# Editing a nanobody against pleckstrin homology domain-containing family J member 1

The target is pleckstrin homology domain-containing family J member 1: MRYNEKELQALSRQPAEMAAELGMRGPKKGSVVKRRLVKLVVNFLFYFRTDEAEPVGALLLEHCRVTQEEPSGFSISFLEDPERKYHFECCSEEQCQEWMAALRRARWVTSSCGGASSSTGMRSRR

The starting nanobody, numbered sequentially along its chain: EVQLVESGGGVVQPGGSLRLSCAASGFTLSDYYMYWYRQAAGIERELIASISYSGRTNYADSVKGRFTISRDNSENTMYLQMNSLRAEDTGLYYCVKGGVYFDEDYPRADVWGQGTLVTVSS

A model of the two together, with the target as the first chain:
């Protein structure tokens, strides 16, 4: 299923499974760590400037790998684009483990869509 | 089908101004991140401006304060107002539609226009 920016912005305002302010560094060479509000909604990871409601980006958690880089740090990388890698800094090892577990679980939601379903849109179907 | 048609390029003296237009068809322009890229001869394309669904804008440092991205939703058209033009602004300017998943820190282009040439020379 494909989302335009309007639809993703609306989704980013839904209740989060998990949300926290994390250190985050994007994939671009020379990127620095910035404070971001990070929200997990279904299988999207949204991230925001800490004082704004509009998301900076939306990461679809498909075909991705969640890797622990440090005791309190993890990364998300995308199999089809090796240069697309995001680094996250948590405040504790416990928070890091919680985030990694949630992100891995969300990644499976799309590929584990069960059973036959109606002929309507692409909400929860394969 | 999805199309982006740029216009408004031309020859202008340093310090001059130009307004580029990008007419979009086959989609609602305001539902996507939209971009202006430029390319000088022999150089990689450079992202110079973006506008989000909500109208938030971002600019490359090289053009900040001189260029303004805008749109007219009733005309399904995006614009780039270029002021205080410099010789280094010479290049082919592309209108670009963002993909289905937006990210300001890793912009992802979906559809490119043909480009409109801007030449800044004395």
């Amino acid at each position: 299923m494909r989302y335009n920016e309007k639809e993703l912005q609306a989704l980013s305002r839904q209740p989060a499974e998990m949300a926290a302010e994390l250190g985050m560094r994007g994939p671009k060479k020379g990127s620095v760590v910035k404070r971001r509000l990070v929200k997990l909604v279904v299988n999207f990871l949204f991230y925001f400037r800490t004082d704004e409601a509009e998301p900076v980006g939306a990461l679809l958690l498909e075909h991705c790998r969640v890797t622990q880089e440090e005791p309190s740090g993890f990364s998300i990388s995308f199999l089809e684009d090796p240069e697309r890698k995001y680094h996250f800094e948590c405040c504790s090892e416990e928070q890091c483990q919680e985030w990694m577990a949630a992100l891995r679980r969300a990644r499976w939601v799309t590929s584990s869509c069960g059973g036959a379903s109606s002929s309507t849109g692409m909400r929860s179907r394969r | 089908e999805v199309q982006l048609v740029e216009s408004g390029g031309g020859v202008v003296q340093p310090g001059g101004s130009l307004r580029l237009s990008c007419a979009a068809s086959g989609f609602t322009l305001s539902d996507y991140y939209m971009y202006w890229y430029r390319q000088a001869a022999g150089i990689e394309r450079e992202l110079i401006a973006s506008i989000s669904y909500s109208g938030r804008t971002n600019y490359a440092d090289s053009v900040k304060g001189r260029f303004t991205i805008s749109r007219d939703n009733s005309e399904n058209t995006m614009y780039l107002q270029m002021n205080s033009l410099r010789a280094e602004d010479t290049g082919l300017y592309y209108c670009v539609k963002g993909g289905v998943y937006f990210d300001e820190d890793y912009p992802r282009a979906d559809v490119w226009g043909q480009g409109t040439l801007v030449t800044v020379s004395s």

All structures and binding effects described here are computed predictions, not measurements.

## Mutant 1: Y53N and E104M

Binder Y53, in CDR2, rests against target E5, K6 and Q9, while binder E104, in CDR3, forms a salt bridge with target R49. What happens with asparagine and methionine in their places?

Prediction: The mutant ranks far lower than its parent, the starting design. No reliable binding arrangement emerges, so lost ring packing and lost charge pairing are only possible explanations.

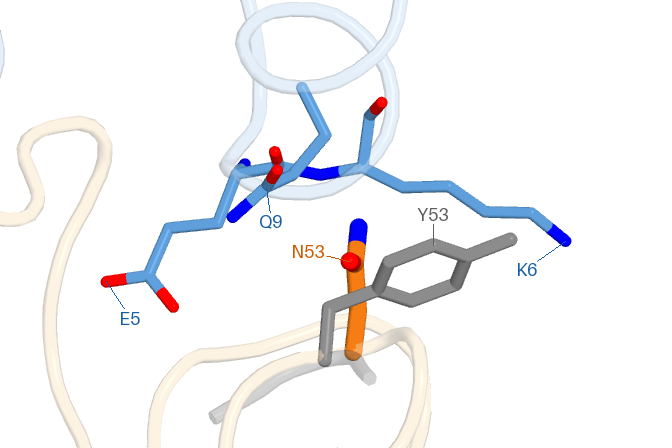
Y53N near target E5, K6 and Q9, with the old side chain gray, the new one orange and target residues blue. Throughout, dashed lines are the polar contacts of just the one model drawn; the description keeps to bonds found in a majority of the models.

## Mutant 2: F102L

In CDR3, F102 nestles among target E5, L8 and P55 through A58. Can leucine fill that space?

Prediction: It ranks lower, and the parent stays. Leucine keeps the backbone hydrogen bond to target A58 but stops packing against V56 and A58, suggesting that the larger ring fills this site better.

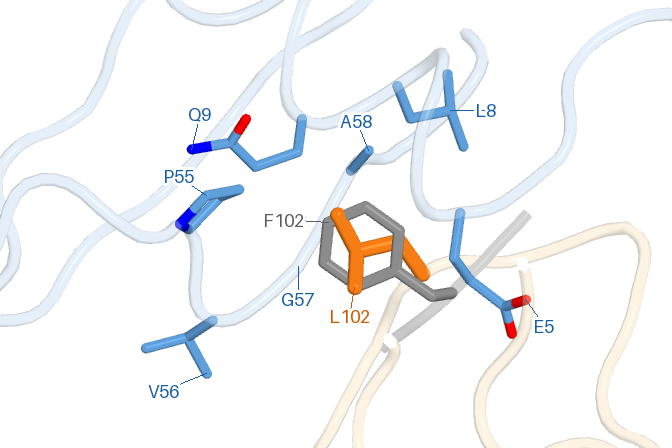
F102L among target E5, L8 and P55 through A58.

## Mutant 3: Y106E

CDR3 residue Y106 lies against target P27, D81 and R84, hydrogen bonding to D81. How does glutamate compare?

Prediction: Glutamate ranks far lower and is dropped. It touches target G26, P27 and K28, bonding to the K28 backbone, but leaves D81 and R84. Losing the ring and placing an acid near D81 may both hurt.

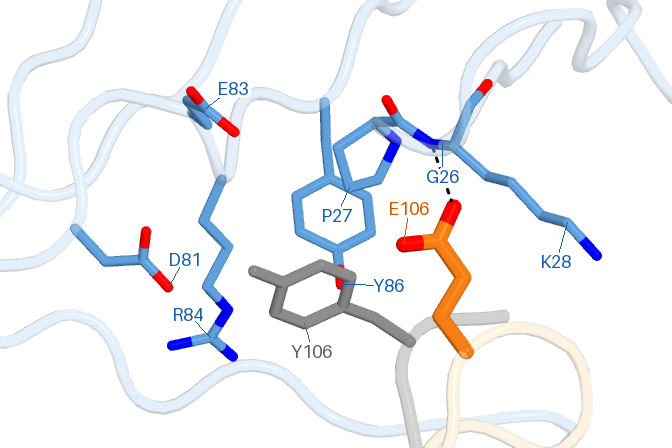
Y106E with target P27, K28, D81 and R84.

## Mutant 4: R108S

The binder's R108, also in CDR3, sits close to target R84. What does a small, neutral serine do here?

Prediction: The design ranks higher and becomes the parent. Serine makes no lasting target contact, so relief of repulsion between the arginines is the likely benefit. Binder Y101 also trades its contacts with target M1, F44 and L60 for packing against R84.

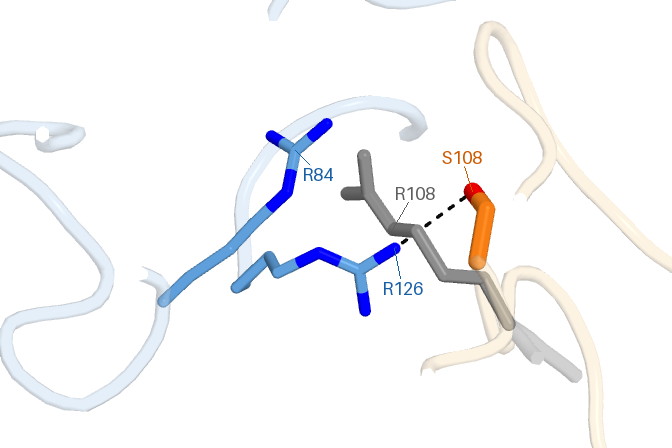
R108S with target R84 and R126.

## Mutant 5: S52H

S52 in CDR2 hydrogen bonds to target E54. Can histidine take over?

Prediction: This mutant ranks far lower and is discarded. Its placement on the target is uncertain; perhaps the ring is too bulky for the space serine occupies.

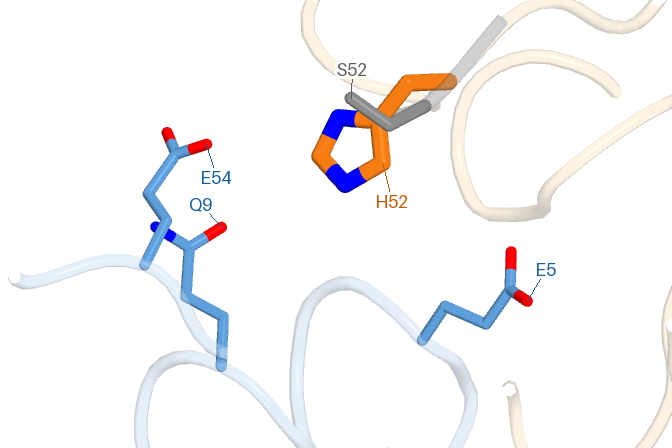
S52H near target E5, Q9 and E54.

## Mutant 6: Y53F and Y106E

Binder Y53 now touches target E5 and K6, and binder Y106 still meets target P27, D81 and R84. What if the first loses its hydroxyl and the second becomes glutamate?

Prediction: The pair ranks far lower, leaving the parent in place. F53 preserves the tyrosine's contacts, whereas E106 retains only target P27. That points toward position 106, although this mutant cannot separate the edits.

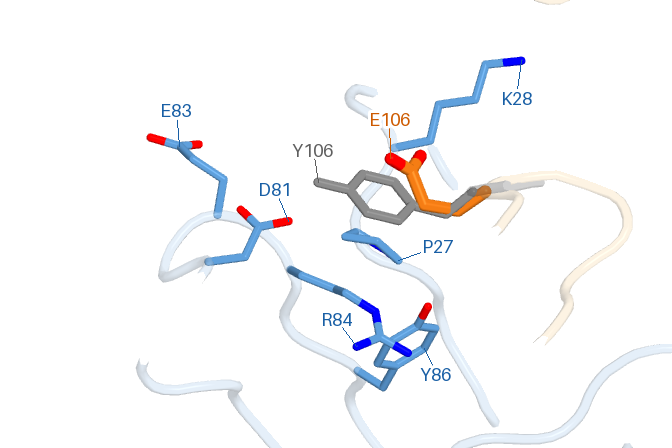
Y106E beside target P27, D81 and R84.

## Mutant 7: S54N and D110I

The binder's S54, in CDR2, hydrogen bonds to target E54; D110, in CDR3, has no persistent target contact. How do asparagine and isoleucine fare?

Prediction: They rank far lower, and neither is kept. N54 touches target E54 without the hydrogen bond, and I110 stays off the target. The missing bond or an altered CDR3 shape could be responsible.

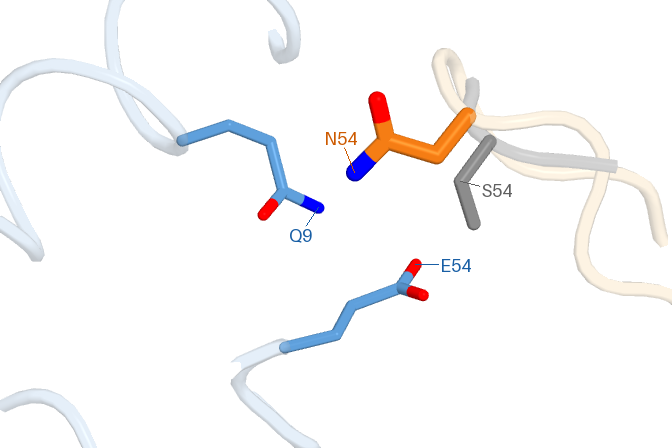
S54N with target Q9 and E54.

## Mutant 8: Y53T and D103Y

Binder Y53 leans on target E5 and K6, while D103 in CDR3 hydrogen bonds to target Y47 and Y86. What follows from removing a ring at one site and adding one at the other?

Prediction: A far lower rank leaves the parent unchanged. There is no dependable model of the complex, so crowding by the new tyrosine and lost packing at 53 remain guesses.

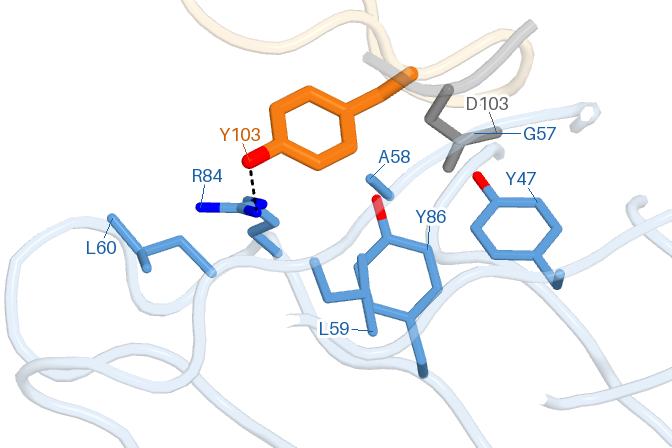
D103Y near target Y47, G57 and Y86.

## Mutant 9: Y106E

Binder Y106 contacts target P27, D81 and R84. How does glutamate alone fare now that the parent carries R108S?

Prediction: It ranks lower, so tyrosine stays. E106 again abandons target D81 and R84, lying against P27 and K28. The drop is milder than in mutant 6, suggesting that Y53F adds a cost there despite its preserved contacts.

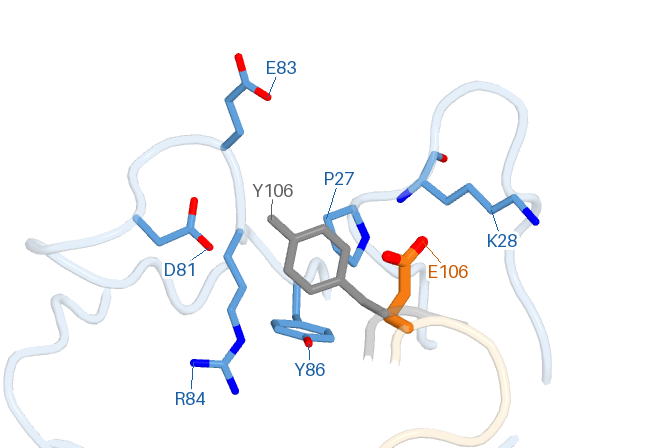
Y106E alongside target P27, K28, D81 and R84.

## Mutant 10: S108W

Binder S108 makes no regular contact with the target. What difference does a large tryptophan make?

Prediction: Tryptophan ranks lower, and serine is retained. W108 finds no stable partner either, while binder D105 and Y106 lose packing against target K28 and D81, respectively. Its bulk may disturb the loop.

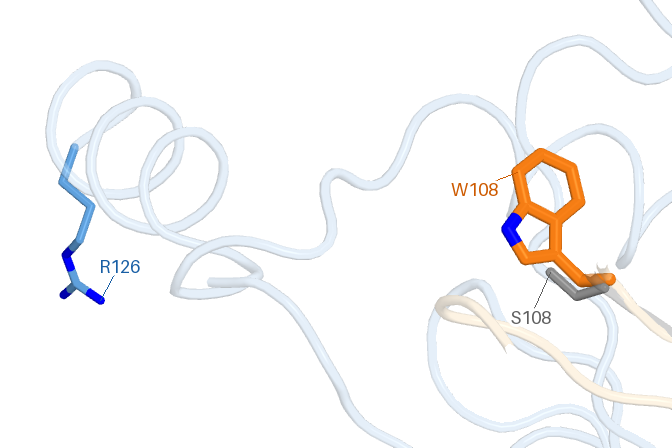
S108W with target R126.

## Mutant 11: D31N and E104F

D31 in CDR1 touches target N4 and K6 and bonds backbone to backbone with E5 and K6. Binder E104 pairs with target R49 and bonds to the V56 backbone. What happens when both acids are replaced?

Prediction: The mutant ranks lower and is set aside. N31 keeps its predecessor's contacts, but F104 loses hold of the target, making it the likelier, though unproven, cause.

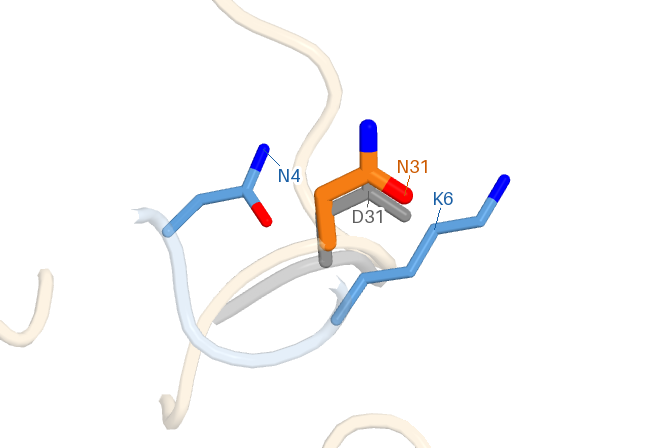
D31N beside target N4 and K6.

## Mutant 12: Y106R

Binder Y106 hydrogen bonds to the target's acidic D81, beside P27 and R84. Does a positive side chain suit this spot?

Prediction: Arginine ranks far lower and is not adopted, even though it forms a salt bridge with target D81 and touches P27 and R84. Repulsion from R84 may offset that pairing, or the site may need a flat aromatic ring.

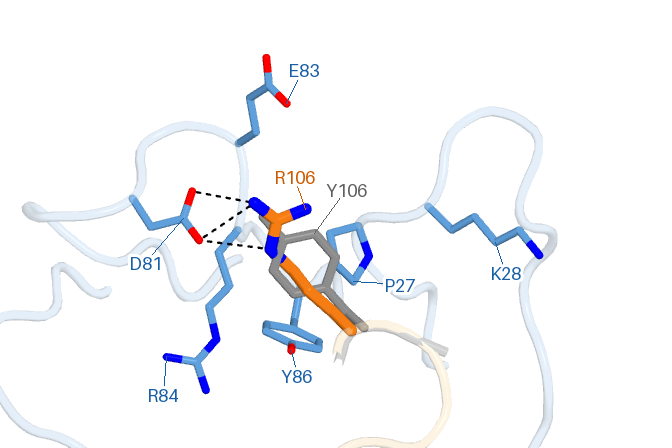
Y106R with target P27, D81 and R84.

## Mutant 13: V100Y

In the parent, CDR3 residue V100 rests on target L60. How does the much larger tyrosine compare?

Prediction: Tyrosine ranks higher, giving a new parent with V100Y and R108S. It keeps target L60 and also reaches R2, so broader packing probably helps. Nearby, binder D103 loses its hydrogen bond to target Y86 but gains packing against Y47.

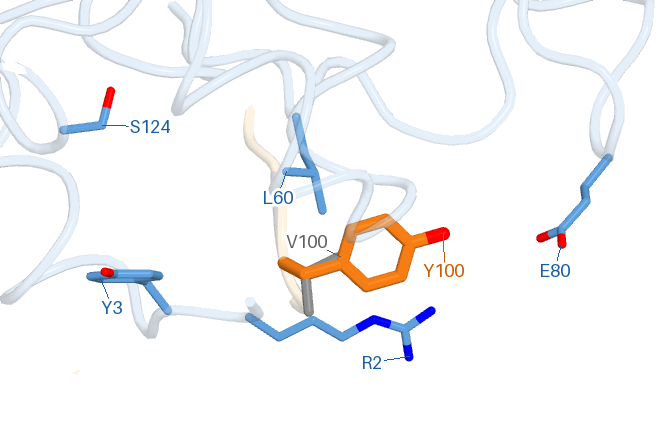
V100Y near target R2, Y3 and L60.

## Mutant 14: Y53K and S54T

Binder Y53 covers target E5, K6 and Q9, and its neighbor S54 bonds to target E54. Can lysine and threonine serve these partners?

Prediction: Together they rank far lower and are dropped. No trustworthy complex is available to explain why. Lysine might be repelled by target K6, or threonine's extra methyl might crowd the loop.

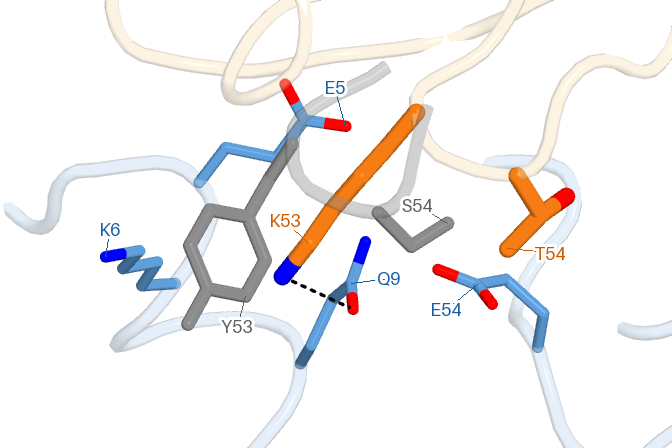
Y53K and S54T with target E5, K6, Q9 and E54.

## Mutant 15: Y53N and Y106M

Binder Y53 lies on target E5, K6 and Q9, and binder Y106 on target P27, D81 and R84. What comes of exchanging them for asparagine and methionine?

Prediction: The parent stays, as this pair ranks far lower. N53 keeps a backbone bond to target E5 but packs only against K6, and M106 loses target D81. Both losses plausibly contribute.

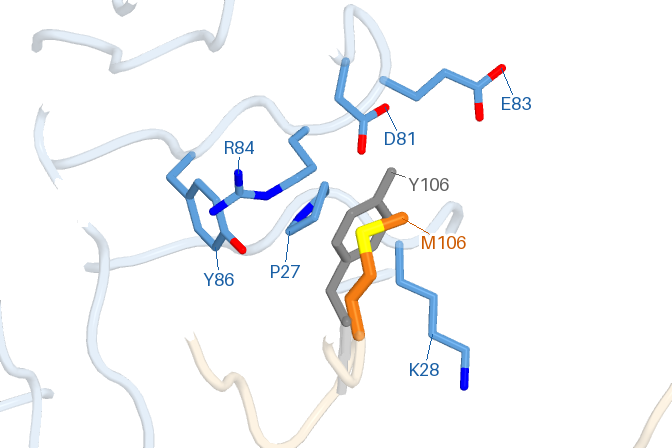
Y106M near target P27, D81 and R84.

## Mutant 16: D31T and D103N

Binder D31 sits against target N4 and K6, while binder D103 hydrogen bonds to target Y47. How do neutral side chains of similar size perform?

Prediction: They rank far lower, and both aspartates remain. T31 keeps its contacts and adds a hydrogen bond to target N4, while N103 switches from target Y47 to Y86. The acid at 103 may matter, but neither edit is tested alone.

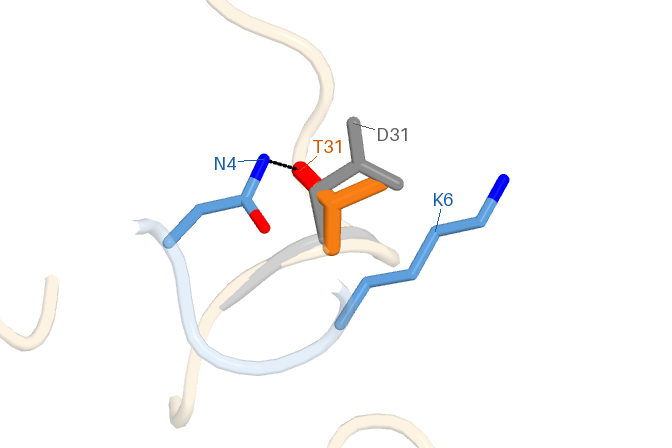
D31T with target N4 and K6.

## Mutant 17: Y32W and N58Y

Y32 in CDR1 touches target N4, whereas N58 in CDR2 has no consistent target partner. What do larger, aromatic side chains do at these positions?

Prediction: The combination ranks higher, and both edits are kept. W32 still rests on target N4, and Y58 only grazes target K28. These contacts do not explain the gain or show which edit supplies it.

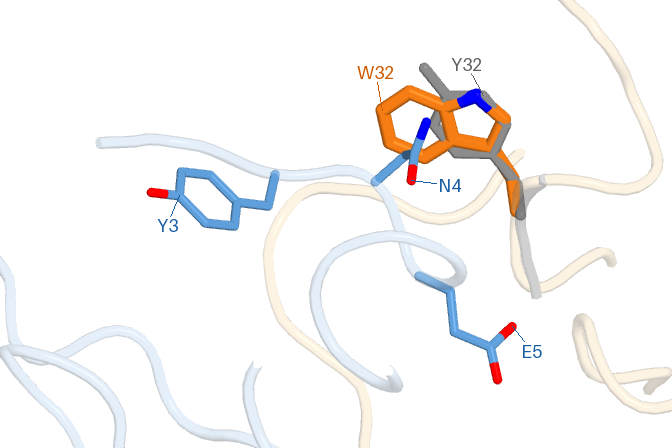
Y32W beside target Y3, N4 and E5.

## The final design: Y32W, N58Y, V100Y and R108S

The best design overall ranks far higher than the start, and its interface is predicted with confidence.

Its sequence is: EVQLVESGGGVVQPGGSLRLSCAASGFTLSDWYMYWYRQAAGIERELIASISYSGRTYYADSVKGRFTISRDNSENTMYLQMNSLRAEDTGLYYCVKGGYYFDEDYPSADVWGQGTLVTVSS

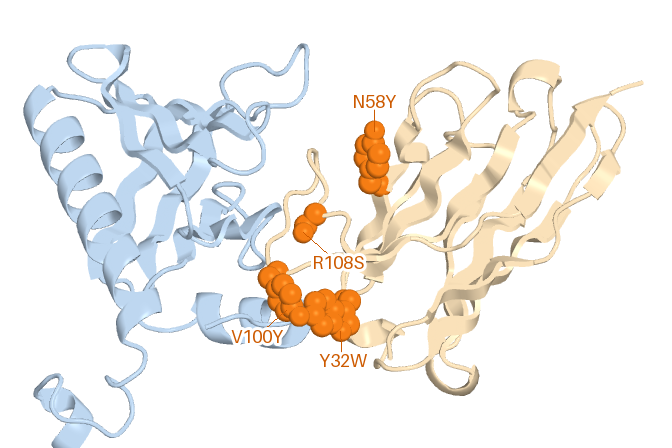
The final complex, with the target pale blue, the binder pale orange and side chains that differ from the start as orange spheres.

## What this target wants from a binder

The predictions favor an aromatic and acidic CDR3. Single edits give the clearest evidence for the rings: phenylalanine at 102 against target L8 and P55 through A58, tyrosine at 106 against target P27, D81 and R84, and tyrosine at 100 reaching target R2. In the final model, binder D103 bonds to target Y47, E104 pairs with target R36 and R49, and D105 with target K34, although no mutant isolates these acids.

In CDR1, the favored design bonds through the D31 backbone to target E5 and K6 and places a ring at 32 against target N4. In CDR2, the predictions favor tyrosine at 53 and small serines at 52 and 54, near target E54, while the unedited R56 pairs with target E52 and E54.

They disfavor leucine at binder position 102, either charge at 106 and histidine at 52. At 108, near target R84, a small neutral side chain is preferred to a positive or bulky one. A new salt bridge or hydrogen bond does not by itself improve predicted binding when it replaces a ring that already fits.